The target is an RNA-binding S4 domain-containing protein from Acetobacteraceae, or possibly one domain of it.

Target sequence: MNKPTSQQEGPDEAQLDQLPDQLPEQRLDVWFYNARLAKTRALTAKLAGSGKVRLNGRRLTKAHAKVRPGDVLTFPAPGNSREAKVLVWRVRACVERRGPAKLAQRLYAALPPNPS

Starting binder sequence: EEEKIEKEIKEIAKGKSKKGLDLALNRINKLEDKIEKAKKEGKKEELEKLLKIAEIELSMLESYLREFLNKKNPQALYYFKQIRRDILKRGRQ

Folding the sequences together gives this model.
């Protein structure tokens, strides 16, 4: 199979070095937008300030909370899907501006659940 | 009291829907806000009552999420375990 392929990895350090204008931290709502979690800043700000995002386990209640590489975010997926879906993402990098989808995918790693 | 809570959580979890997840999270957030307020105000009796309610609600919700969101949404269970741990630990500090 199939398929896909993959190599295991998430991006390695060399791929992160290809990201433009990396920042040591960034507002969560901006980071969500740059990671292309939603199409508009209004939507990512709504999620970030919703009280439904957990940063390293703690509830965030303000849209301008900061995130840094290594942080783990757990949150309900936005969008029009009727299914309940939760995402667990580790922040890999923060970048100044929103780029194409392939770049956005390098900003996070999707984590499997950790049952402990 | 526990029967009422169970009925409400069961309806929330019944559809396996994004709306149901949102309602569950809204309910939990309100309870968490009440717990934090009672703790800050030193209302020990109210805090103990709220923590008892939270233990019941979060345990029932986790159980129903296991039934409905099992393999297709294991992150939801992880999320609710994080919520339970955070609320109960911080409320008891």
């Amino acid at each position: 199979m199939n398929k896909p392929t993959s190599q295991q990895e998430g991006p390695d350090e060399a791929q992160l070095d290809q990201l433009p204008d990396q920042l040591p931290e960034q507002r969560l709502d901006v980071w969500f937008y740059n990671a292309r979690l939603a199409k508009t800043r209004a939507l990512t700000a709504k999620l970030a300030g919703s009280g439904k995002v957990r940063l390293n386990g703690r509830r965030l209640t303000k849209a301008h909370a900061k995130v840094r590489p290594g942080d783990v975010l757990t949150f309900p997926a936005p969008g029009n899907s009727r299914e309940a879906k939760v995402l667990v993402w580790r922040v890999r990098a923060c970048v100044e501006r929103r780029g194409p989808a392939k770049l956005a995918q390098r900003l996070y790693a999707a984590l499997p659940p950790n049952p402990s | 009291e526990e029967e009422k809570i169970e009925k409400e959580i069961k309806e929330i979890a019944k559809g396996k829907s994004k709306k149901g997840l949102d309602l569950a999270l809204n309910r939990i957030n309100k309870l968490e806000d009440k717990i934090e307020k009672a703790k800050k105000e030193g209302k020990k009796e109210e805090l103990e009552k709220l923590l008892k309610i939270a233990e019941i609600e979060l345990s029932m919700l986790e159980s129903y999420l296991r039934e409905f969101l099992n393999k297709k949404n294991p992150q939801a269970l992880y999320y609710f375990k994080q919520i339970r741990r955070d609320i109960l630990k911080r409320g008891r500090q």

All structures and outcomes here are computed predictions, untested by experiment.

Would one expect the binder substitutions N29F and I83D to weaken binding? Yes, much weaker binding is predicted. N29 hydrogen-bonds to the backbone of target G51 and rests against target R59, while I83 lies against target R54. The variant cannot be placed reliably. Phenylalanine cannot make that hydrogen bond and aspartate removes a nonpolar surface, so either could be responsible.

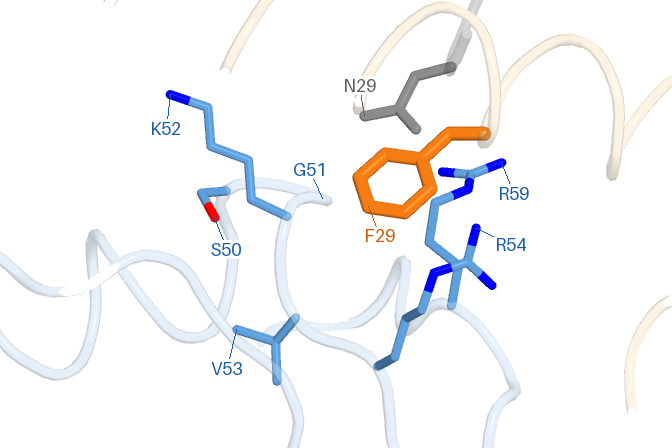
N29F near target G51, R54 and R59, with the old side chain gray, the new one orange and target residues blue. Dashes in these pictures mark polar contacts in a single prediction; the text follows the consensus of the predictions, so the two can differ.

Are R85H and R90Y an improvement on the working design, still the starting sequence? No, the prediction is on par, and neither is kept. Binder position 85 has no lasting hold on the target either way. Tyrosine at 90 ends a like-charge encounter with target R58 but finds no new partner, and binder N29 loses its hydrogen bond to target G51.

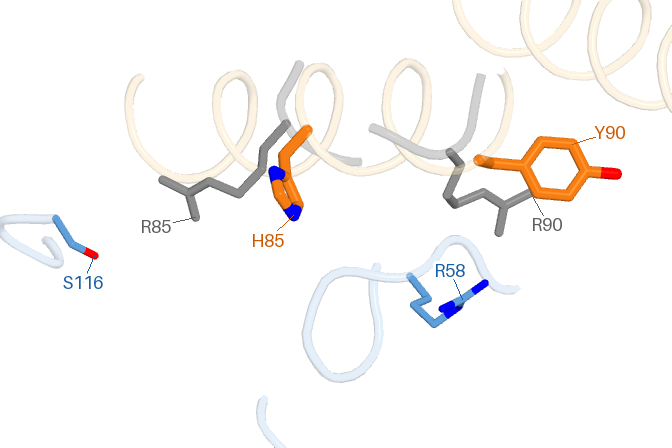
R90Y and R85H with target R58 and S116.

Do N29W and Y78N improve the fit to the target? No, predicted binding worsens greatly, and no dependable binding arrangement emerges. A bulky ring again replaces the binder's small hydrogen-bonding N29, while Y78 gives up the ring that lies against target V88 and N114. Both changes plausibly hurt.

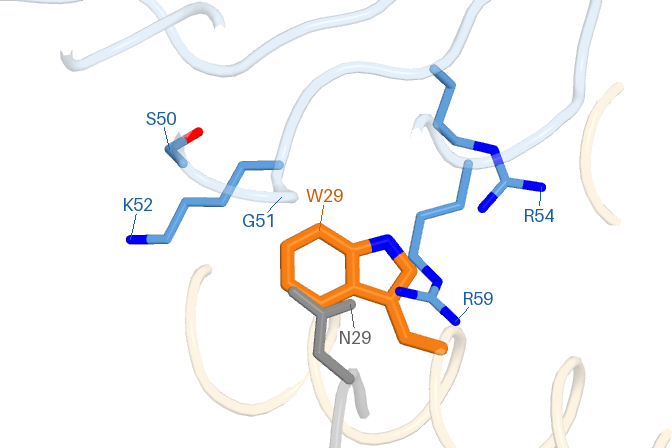
N29W near target G51, K52 and R59.

Would K18Y with E32M be expected to make a stronger or weaker binder? Far weaker, by prediction, with the binder's placement uncertain. Binder K18 hydrogen-bonds to the backbones of target A77 and R82, and E32 forms salt bridges with target R54 and R59. Methionine cannot pair with those charges, and tyrosine may suit the loop poorly.

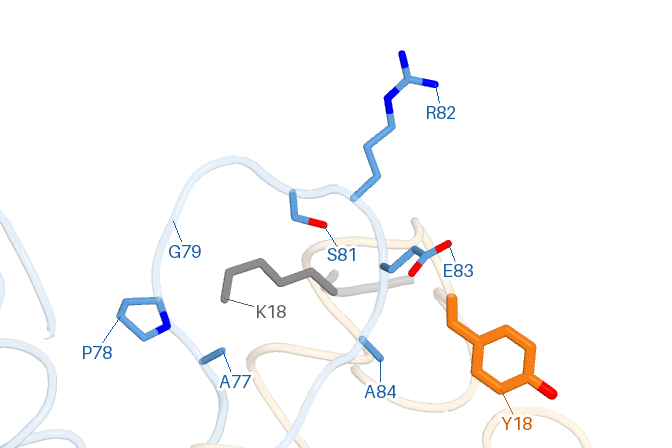
K18Y, laid onto the earlier design's pose, beside target A77 and R82.

Should I56K and Q82E be expected to bind less well than the working design? No, better binding is predicted, and both join the working design. Binder position 56 stays off the interface, and E82 keeps the glutamine's hydrogen bond to target T74. The contacts do not explain the gain, though a negative charge may suit the neighborhood of target R54.

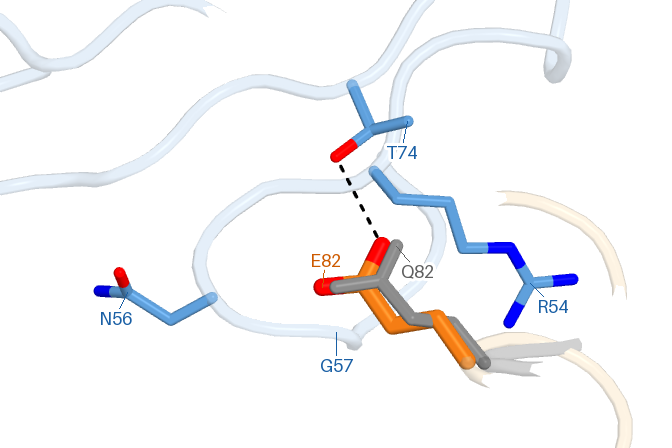
Q82E among target R54, N56, G57 and T74.

Is the L21E and Q75R variant an advance? No, it is a large predicted step backward, with no trustworthy docked position. Binder L21 touches target A84, and Q75 lies against target V86, V88 and P113. Both substitutions bring charge to nonpolar surfaces, which probably cannot repay the cost of stripping away water.

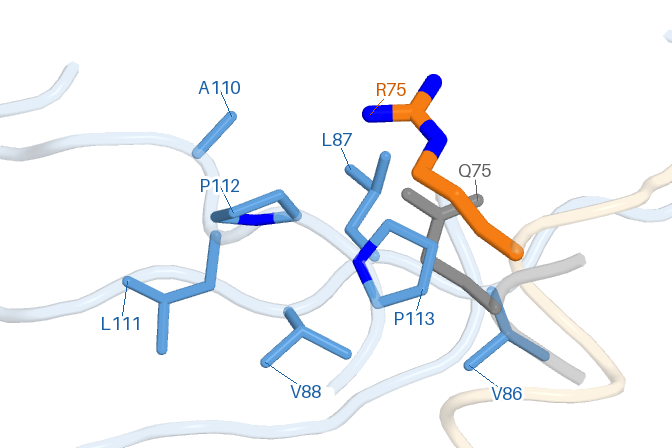
Q75R near target V86, V88 and P113.

Do R66Y and E82P make the surfaces more complementary? No, modelled binding is much worse. Binder R66 only grazes target S116, and tyrosine makes no lasting contact. Proline at 82 loses the hydrogen bond to target T74 and may distort the binder's fourth helix, since it cannot donate a backbone hydrogen bond.

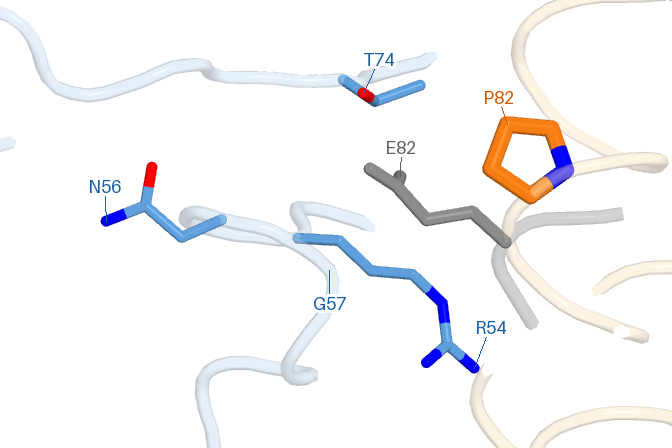
E82P near target R54, G57 and T74.

With L25F and E32L, is computed binding stronger or weaker? Much weaker, according to the prediction. Binder residue 25 shifts from target K52 to P76 and V86, and binder D22 loses its salt bridge to K52. L32 still touches target R59 but forfeits the salt bridges to it and R54. The new nonpolar contacts apparently cannot replace the charge pairs.

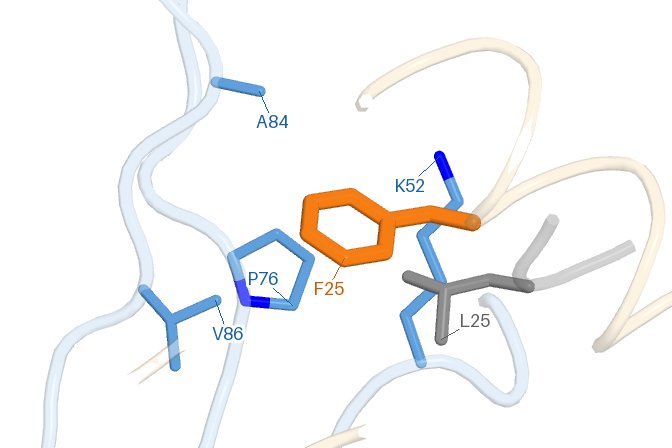
L25F among target K52, P76, A84 and V86.

Would one expect poorer binding from K18R and L21I? Yes, weaker binding is predicted. Binder R18 preserves the hydrogen bonds to the backbones of target A77 and R82, and I21 still meets target A84. The contacts offer no explanation, although side-chain shape may matter even when the chemistry is conserved.

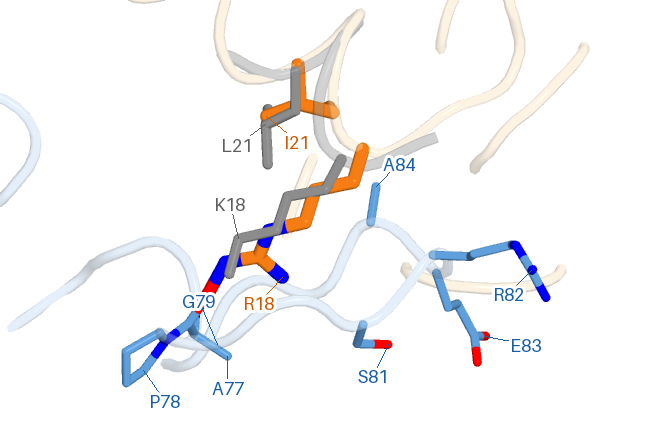
K18R and L21I beside target A77, R82 and A84.

Do Q75F and E82V improve on the working design? No, they are a major predicted setback. Binder F75 keeps target V88 and P113 but trades V86 for P112. V82 loses the hydrogen bond to target T74 and merely brushes target G57. The ring may be too bulky, or the lost carboxylate may be what counts.

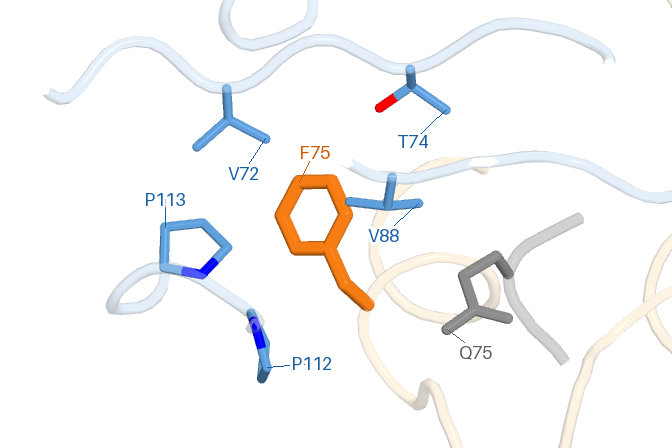
Q75F near target V88, P112 and P113, with the old binder laid onto the new pose.

Do Y78M and R90W give a better-matched interface? No, computed binding falls sharply. Binder Y78 lies across target T74 and V88, whereas methionine touches target P113 instead, and binder Y79 loses target P76. W90 finds no stable partner. Since tyrosine at 90 is tolerated in an earlier round, the lost Y78 ring is the likelier cause.

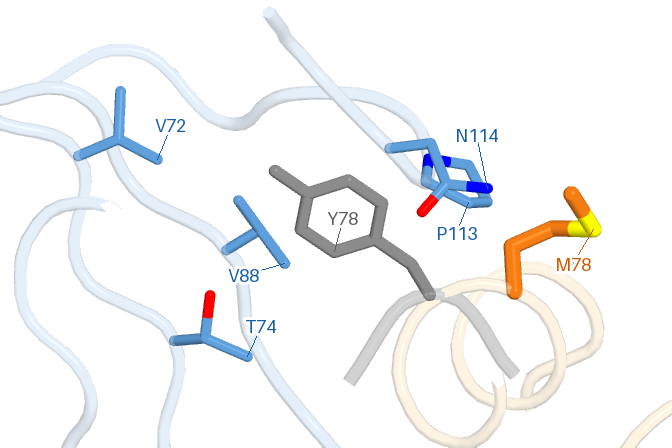
Y78M among target T74, V88 and P113.

Would you expect the L21S and L25M variant to be stronger or weaker? Far weaker in the prediction, which settles on no reliable complex. These binder leucines, one helical turn apart, cover target A84 and K52 respectively. Serine removes much of that nonpolar surface, and the more flexible methionine may fit less snugly.

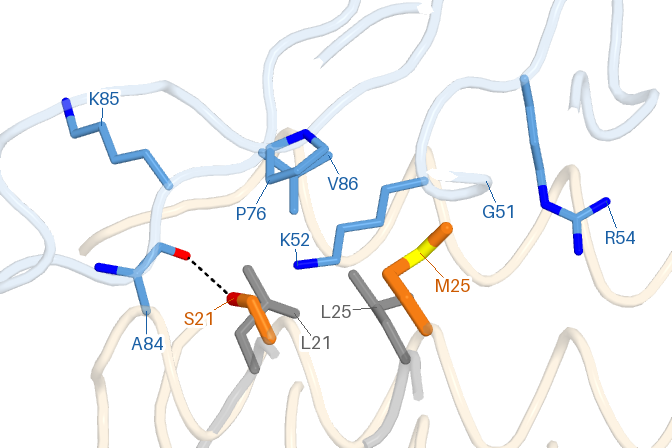
L21S and L25M near target K52, P76 and A84.

Are L65M and Q75G expected to reduce binding? No, better binding is expected, and both enter the working design. Binder position 65 remains off the interface, while G75 only skims target V86, V88 and P113, which the glutamine rested against. Elsewhere, binder G15 gains a backbone-to-backbone hydrogen bond with target A84, and binder L21 reaches target P76. Removing a side chain may let the binder settle closer, though M65 could also contribute.

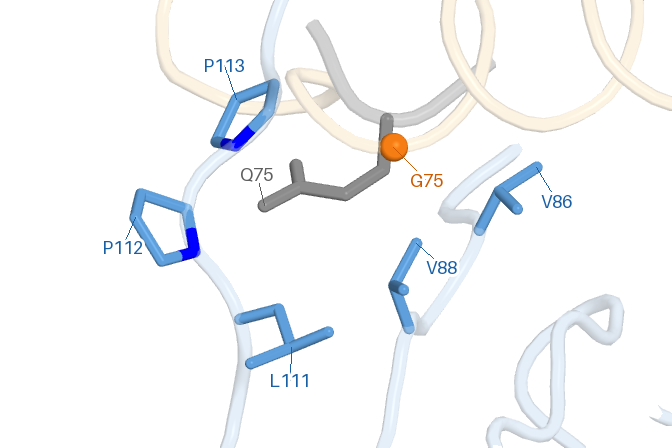
Q75G beside target V86, V88 and P113.

Do G20A and L61M represent an improvement? Yes, a predicted improvement, and the working design takes both. Neither binder position engages the target. Binder K18 gains a hydrogen bond to the backbone of target G79, while binder E82 loses its bond to target T74. Alanine favors helices more than glycine does, so it may steady the helix carrying K18, but this round does not separate the two substitutions.

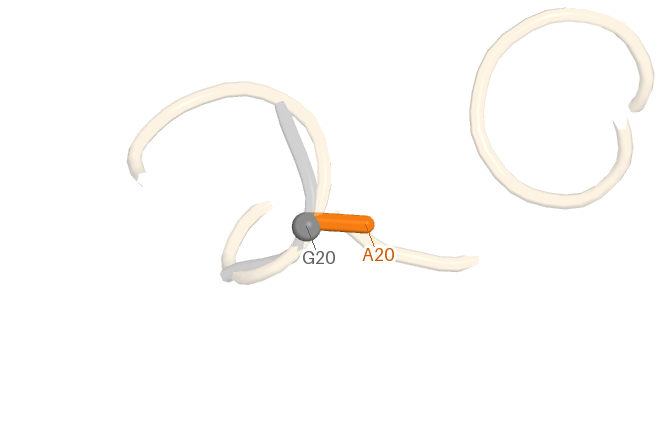
G20A, with no target residue close enough to be drawn.

Do R66I and E82K improve complementarity? No, predicted binding worsens greatly. Binder residue 66 loses only a glancing touch with target S116, and K82 lies against target G57 as the glutamate does. However, binder contacts vanish between G15 and target A84, Y78 and target V72, and Y79 and target P76. Reversing the charge near the target's arginines is a plausible cause.

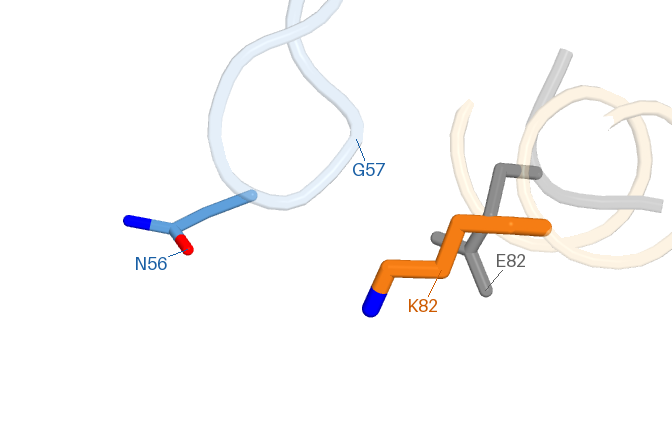
E82K next to target N56 and G57.

Would K18V and L77I be expected to yield a stronger or weaker binder? A much weaker one is predicted. Binder V18 touches target R82 and E83 but loses the hydrogen bonds to the backbones of target A77, G79 and R82. Binder position 77 stays clear of the target, so the missing lysine is the more likely explanation.

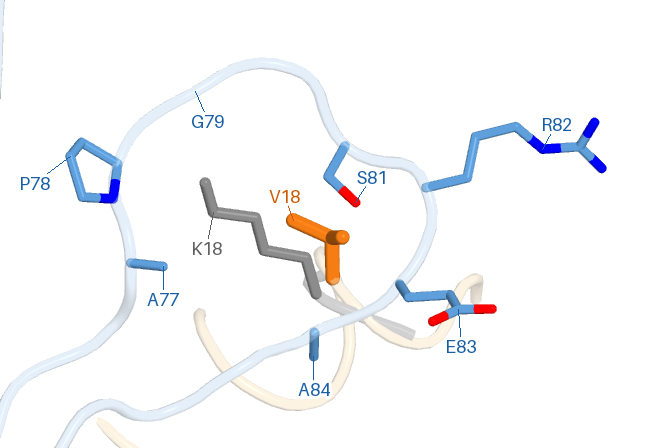
K18V beside target A77, G79, R82 and E83.

Would one expect a loss of binding with L21Y and R90P? Yes, a large loss is predicted. Binder Y21 keeps target A84 but exchanges P76 for V86, and binder K18 loses its bond to target G79. P90 leaves target R58 without forming another contact. The larger ring may shift the fit, and proline may disrupt the end of its helix.

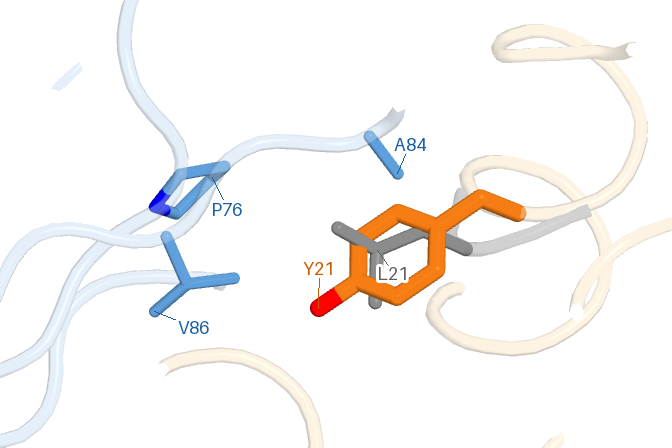
L21Y among target P76, A84 and V86.

Are K16H and D22E a step forward? No, predicted binding is comparable, and neither is adopted. Binder position 16 only brushes target R82 and A84 with either side chain. The longer E22 gives up the salt bridge to target K52 for a faint touch, suggesting that this bridge is dispensable.

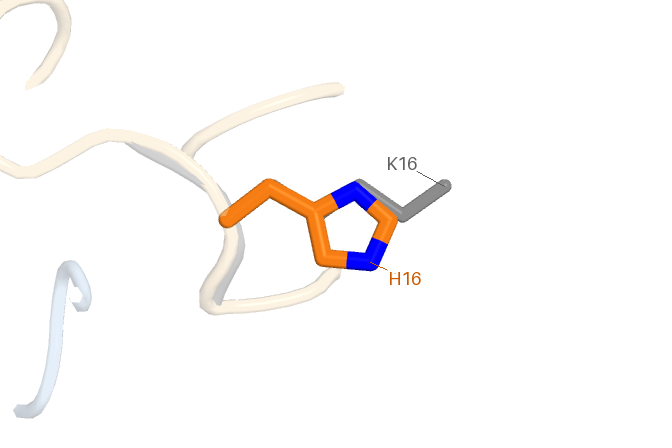
K16H, with no target residue close enough to be drawn.

The best design overall carries G20A, I56K, L61M, L65M, Q75G and Q82E. It is predicted to bind far better than the start, with a confidently modelled interface.

Final binder sequence: EEEKIEKEIKEIAKGKSKKALDLALNRINKLEDKIEKAKKEGKKEELEKLLKIAEKELSMMESYMREFLNKKNPGALYYFKEIRRDILKRGRQ

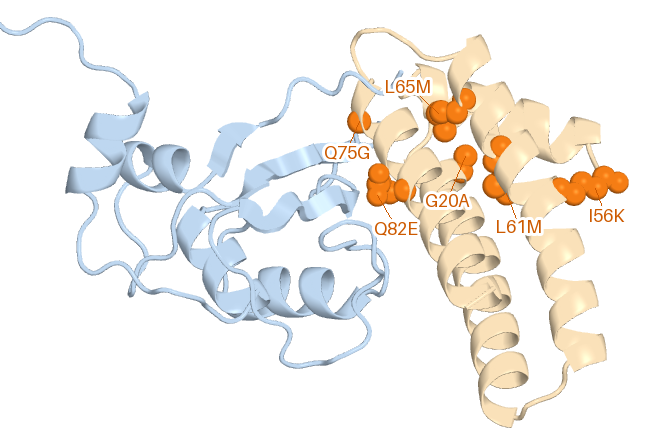
The final complex, with the target pale blue, the binder pale orange and side chains that differ from the start as orange spheres.

The predictions favor a binder that meets the target's basic patch with acids: E32 for target R54 and R59, D33 for R59, D86 for R54, and E82 nearby. They favor hydrogen bonds to the target's backbone, from binder K18 to A77, G79 and R82, from N29 to G51, from N73 to A84 and V86, and from G15 to A84. Nonpolar contact comes from binder L21 on target P76 and A84, L25 on target K52, Y78 on target V72 and V88, and Y79 across target R54, T74, P76 and V86. Binder position 75 appears to do best with glycine, and helical positions off the interface may offer further gains.

The predictions disfavor aromatic rings at binder positions 18, 21, 25, 29 and 75, any tested replacement of K18 or L21, loss of the Y78 ring or the E32 charge, and proline, valine or lysine at 82. Because every round changes two residues, each of these preferences is an inference from paired substitutions.